The binder covered a surface of the CdaR GGDEF-like domain-containing protein from Eubacteriales made up of helices, neighbouring loops and a short stretch of strand, with both polar and hydrophobic side chains. The binder was a 92-residue minibinder. All structures and effects on binding described here were computed predictions, not measurements.

Target sequence: MNKKDANITFSSYFNDITIHFYEDTDFMESVGKRFGIDVNRDYFLAMSFLYPSDMAVSYEDKCALMELLSPVAVYGPINKSIDSPQFLICDRGTTLFLAAHTKEELTGSRGNVCDRALELLKQNLPDVFIRIGIGTLETGLSGIERTYQNSLRAVNAGEKFKKERRVLDFMGMEIYSAINAMVLAHGQSLISTILLQLTDGEQTILGKYYKCKEQIPAVAAALHLSEEEVLNTLCRIKEKTGLDVNDTEDNFKLNFIMIAKRVLEKEKCNKQAVRAL

Starting binder sequence: SIRKRGDYYEVEKDGVRARVYKRNNILKVELEDAEDYEGSTVRIDGERLPDPIGMSENPDDNILILYFRLDLREVRDPRDHDLRIEPRRRRR

Each candidate was compared with its parent sequence, the best design at that point.

## Candidate 1

Once the binder acquired E38→F + S56→H, the complex was predicted to be more stable. E38 had made no lasting contact, whereas F38 lay against target Y59 and E60 and formed a backbone hydrogen bond to Y59. H56 kept the serine's hydrogen bonds to target S11 and N15 and extended its packing to N15 and L88, although binder M55 lost its bond to N15. The larger rings probably buried more surface, but neither change was tested alone. Both were carried forward.

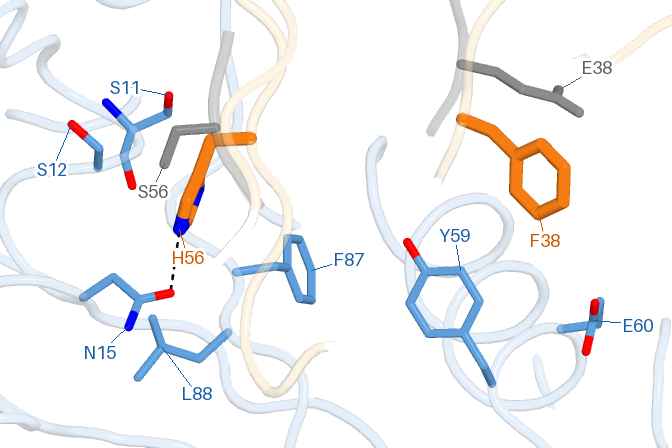
E38→F + S56→H, with old side chains in gray, new ones in orange and target residues, including S11, N15, Y59, E60 and L88, in blue. In every panel, a dashed line is a polar contact in that particular model; the text counts only contacts that most of the models share.

## Candidate 2

The change G54→L left the binder's predicted hold on the target far looser. The glycine had only grazed target N15 and I89, and the variant could not be placed reliably. There may have been no room for a leucine there. The change was discarded.

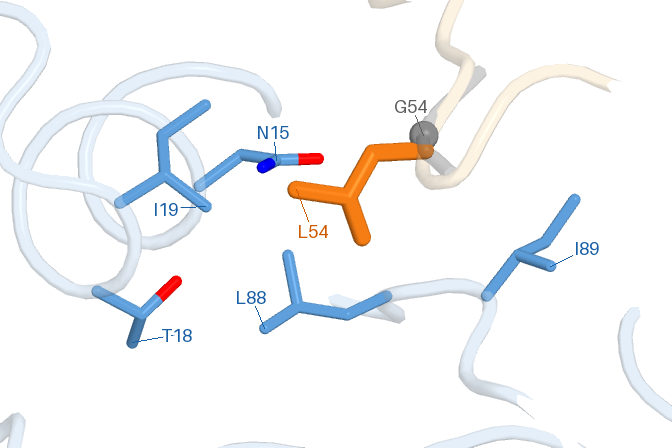
G54→L superimposed on the parent's pose, near target N15, T18, I19, L88 and I89.

## Candidate 3

Given E30→L, the candidate was expected to roughly equal the parent sequence in binding. E30 had brushed target N7, while L30 rested on target I8. Binder K28 and N58 gained hydrogen bonds, but H56 lost one, and binder R19 approached the similarly charged target K4. Gains and losses apparently cancelled, and the change was not kept.

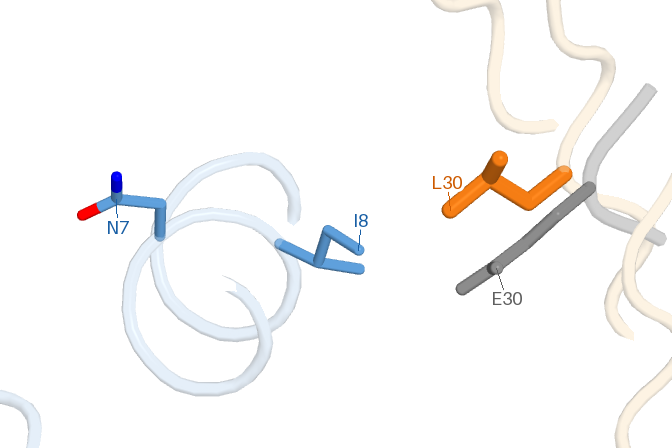
E30→L beside target N7 and I8.

## Candidate 4

With N25→D + E32→L, the modelled complex seemed far more loosely bound. Neither original residue had touched the target consistently, and the candidate had no dependable pose, so contacts did not explain the loss. The parent sequence was retained.

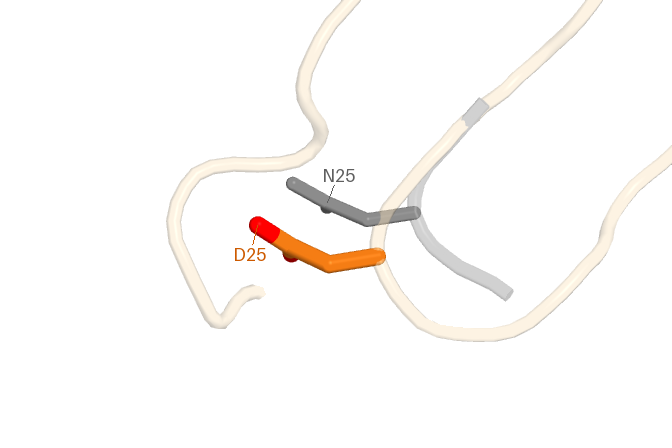
N25→D, with no target residue close enough to draw.

## Candidate 5

Relative to the parent sequence, P52→I made the predicted interaction much weaker. P52 had leaned on target Y59 from a binder loop, and without it the binder's placement was uncertain. Proline's rigid ring may both shape that loop and fit the tyrosine. It was kept.

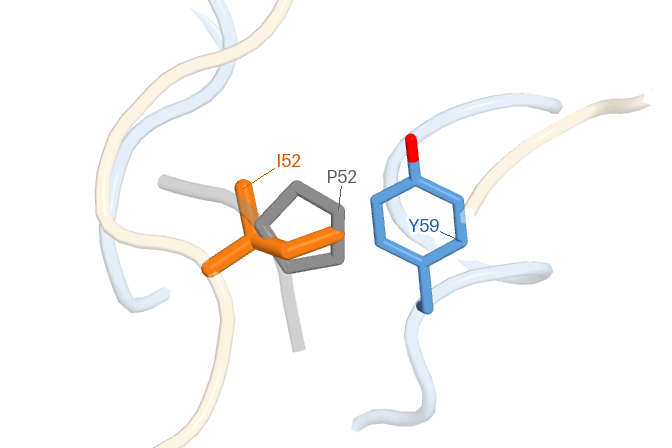
P52→I beside target Y59.

## Candidate 6

Assessed for binding, the E30→L + Y67→N candidate was predicted to bind far less strongly than the parent sequence. Binder Y67 had covered target N15 and I19 and hydrogen-bonded to D16, whereas N67 kept only the I19 contact. L30 found no steady partner in place of E30's marginal contact with target N7, so nothing appeared to offset the missing ring. The pair was not adopted.

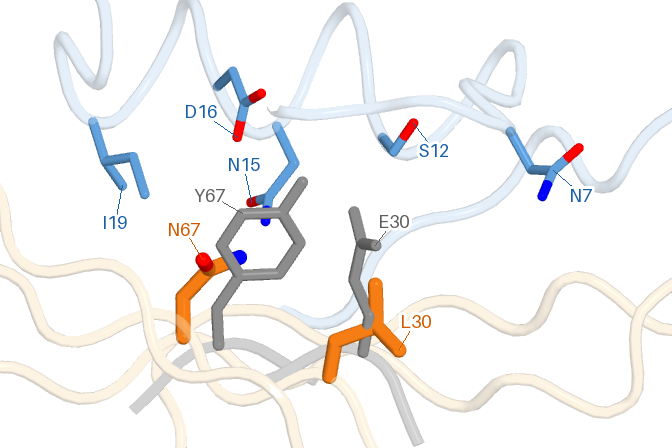
E30→L + Y67→N with target N7, S12, N15, D16 and I19.

## Candidate 7

With D36→G in the binder, the complex was computed to be more stable. This loop position had no persistent target contact before or after, so the benefit was presumably indirect, perhaps from a freer backbone or the removal of a negative charge. G36 joined the parent sequence.

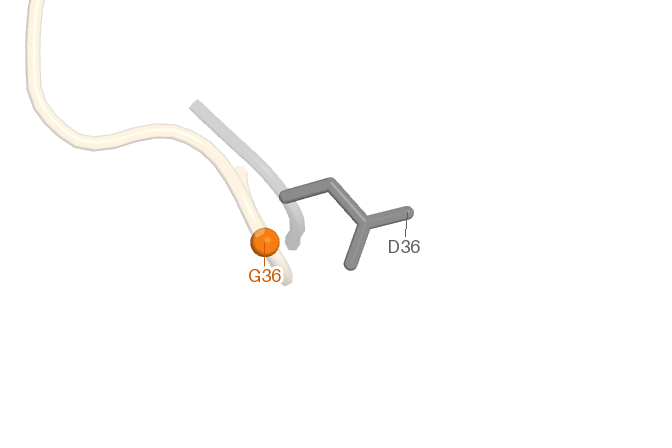
D36→G, with no target residue within drawing range.

## Candidate 8

The changes were E30→H + E57→T, and the predicted hold became much looser. In the current parent, E30 hydrogen-bonded to target N7; H30 sat against I8 instead. E57 had packed against target P85, while T57 only skimmed P85 and M66. The binder shifted, and its F38 moved from target Y59 and E60 to E67. That displacement may explain the loss, though it could not be assigned to either change. Both were dropped.

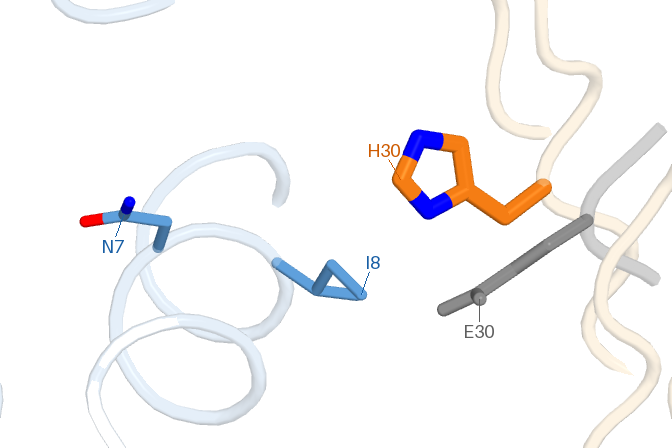
E30→H beside target N7 and I8.

## Candidate 9

Given I26→L + E30→K, the candidate was expected to fall far short of the parent sequence in binding. L26 preserved the contacts with target I19 and F21, but K30 gave up the hydrogen bond to target N7, and binder H56 lost one to target S11. The contacts pointed toward the lysine without clearing the leucine. Neither was kept.

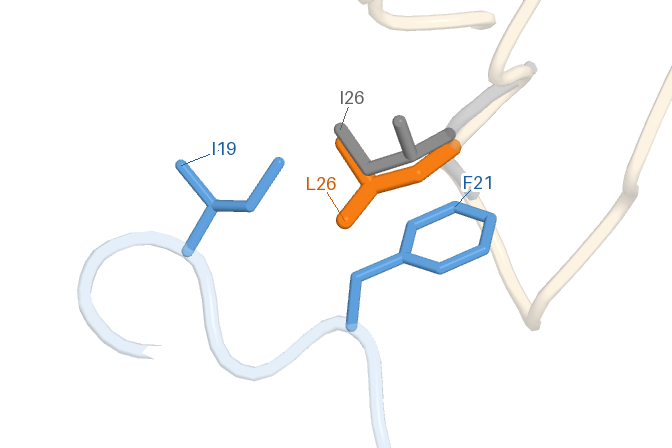
I26→L beside target I19 and F21.

## Candidate 10

With E30→L + Y67→N, now made alongside G36, the modelled complex seemed more tightly bound. L30 traded E30's bond to target N7 for packing against I8. N67 kept the tyrosine's links to target D16 and I19 and hydrogen-bonded to N15 instead of the S12 backbone. Binder K28 and N58 gained bonds to target S12 and S11, respectively, while binder H56 lost its bond to S11.

This sequence differed from candidate 6 only at position 36, suggesting that the glycine let the smaller amide and the leucine settle against the target helix. Both changes were carried forward.

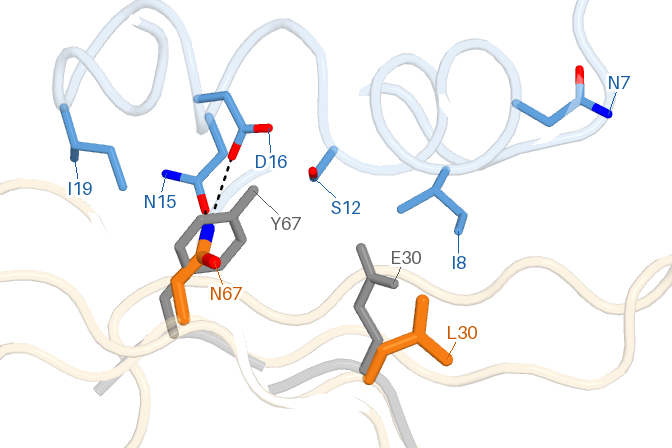
E30→L + Y67→N among target N7, I8, S12, N15, D16 and I19.

## Candidate 11

Compared with the parent sequence, I26→W + L66→M made the computed interaction far weaker. W26 still met target I19 and F21, while M66 lost a faint contact with target Y59. Binder G54 gained a backbone bond to target I89, but binder K28 and L30 lost their links to target S12 and I8. The bulky indole may have pushed their strand out of position. Both changes were rejected.

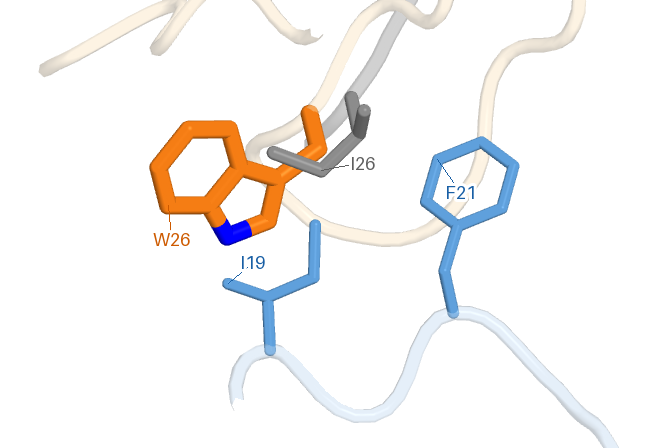
I26→W beside target I19 and F21.

## Candidate 12

When binding was assessed for I26→A + I65→T, the candidate was predicted to bind less strongly than the parent sequence. A26 still reached target I19 and F21, but T65 lost the isoleucine's contact with target I8, and binder R23 and H56 also lost packing. New hydrogen bonds to the target backbone apparently did not repay the reduced hydrophobic cover. Both isoleucines stayed.

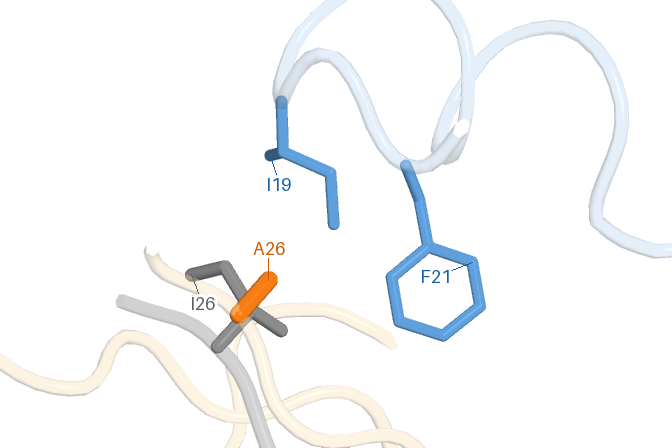
I26→A beside target I19 and F21.

## Candidate 13

When the binder acquired D51→V + N58→Q, the complex was predicted to be far less stable. D51 had rested against target Y59, and N58 had hydrogen-bonded to target S11. No trustworthy arrangement emerged for the candidate, and disturbing either site could have been responsible. The parent sequence stood.

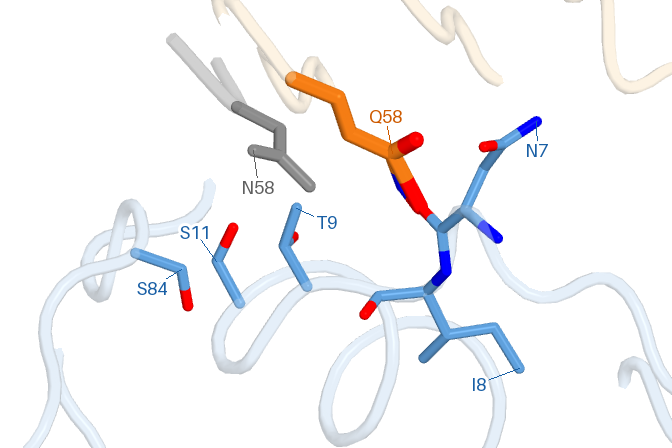
N58→Q near target N7, I8, T9, S11 and S84.

## Candidate 14

The change L30→K greatly loosened the binder's predicted hold. K30 lay against target N7 rather than I8, and binder K28 and N58 lost their hydrogen bonds to target S12 and S11, although binder H56 gained bonds there. As candidate 9 had hinted, a positive charge seemed poorly suited to this site, perhaps because target K4 lies on the same helix. L30 was retained.

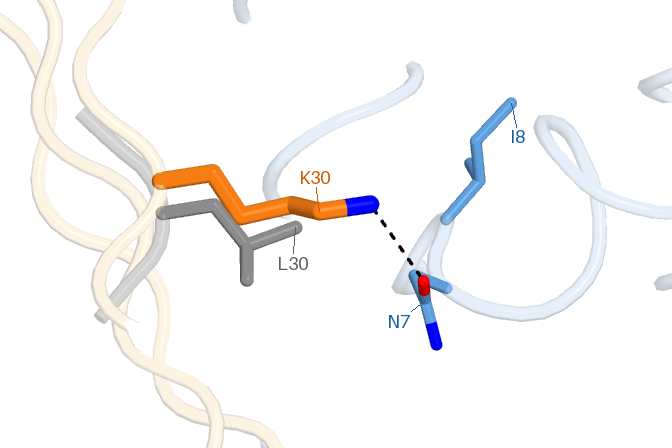
L30→K beside target N7 and I8.

## Candidate 15

Given P52→Q + G54→V, binding was expected to fall far below that of the parent sequence. The changes replaced the proline against target Y59 and the glycine beside target N15 and I89, and no reliable pose remained. This agreed with candidates 2 and 5, so either change might have sufficed. Neither was adopted.

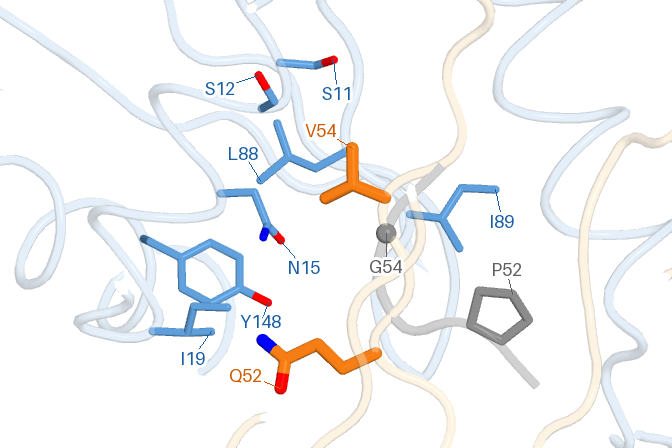
P52→Q + G54→V with target residues including N15, I19, L88 and I89.

## Candidate 16

With K28→M, the modelled complex seemed much more loosely bound. K28 had formed a salt bridge with target D16, hydrogen-bonded to S12 and lain along F21, whereas the methionine variant could not be positioned with confidence. Methionine offers similar length without the charged amine, suggesting that the polar interactions mattered. The change was discarded.

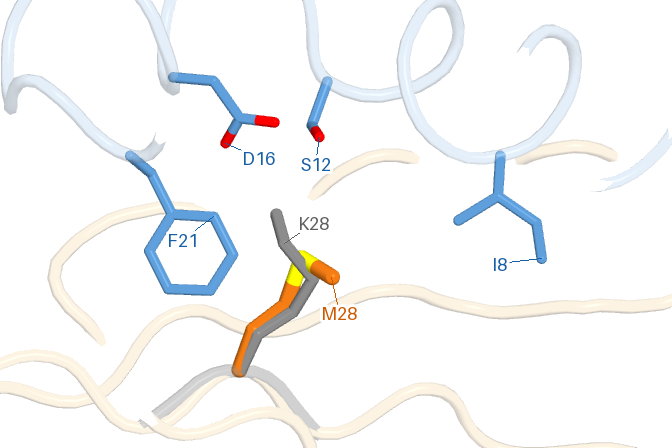
K28→M superimposed on the parent's pose, near target I8, S12, D16 and F21.

## The resulting design

Candidate 10 was the best overall and was predicted to bind far better than the starting design. It carried E30→L + D36→G + E38→F + S56→H + Y67→N.

Final binder sequence: SIRKRGDYYEVEKDGVRARVYKRNNILKVLLEDAEGYFGSTVRIDGERLPDPIGMHENPDDNILILNFRLDLREVRDPRDHDLRIEPRRRRR

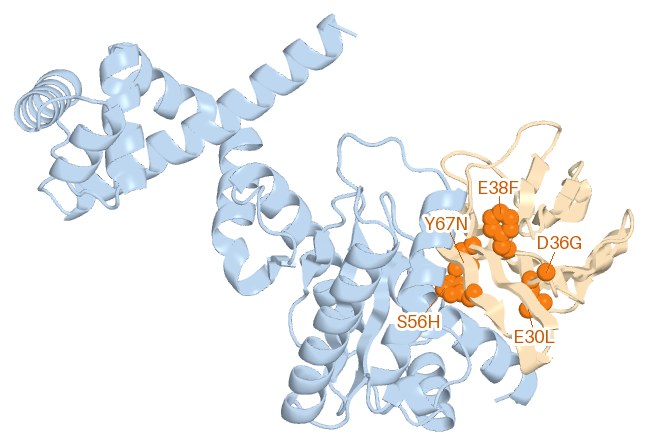
The whole final complex, with the target in pale blue, the binder in pale orange and side chains that differ from the start as orange spheres.

The predictions favored a binder that met the target's polar helical residues S11, S12, N15 and D16 with polar partners: a positively charged lysine at 28, supported by hydrogen bonds from H56, N58 and N67. Beside these, they favored medium-sized aliphatic side chains, with binder I26 on target I19 and F21, and binder L30 and I65 on target I8. Target Y59 was best served by the rings of binder F38 and P52. Glycine was preferred at binder position 54, where space appeared tight, and at 36, without which the L30 and N67 pair was unfavorable.

The predictions argued against removing the binder's charge at 28, placing lysine at 30, adding bulk at 54 or replacing the proline at 52. Replacing I26 also looked unfavorable, although it was only ever tested together with a second change.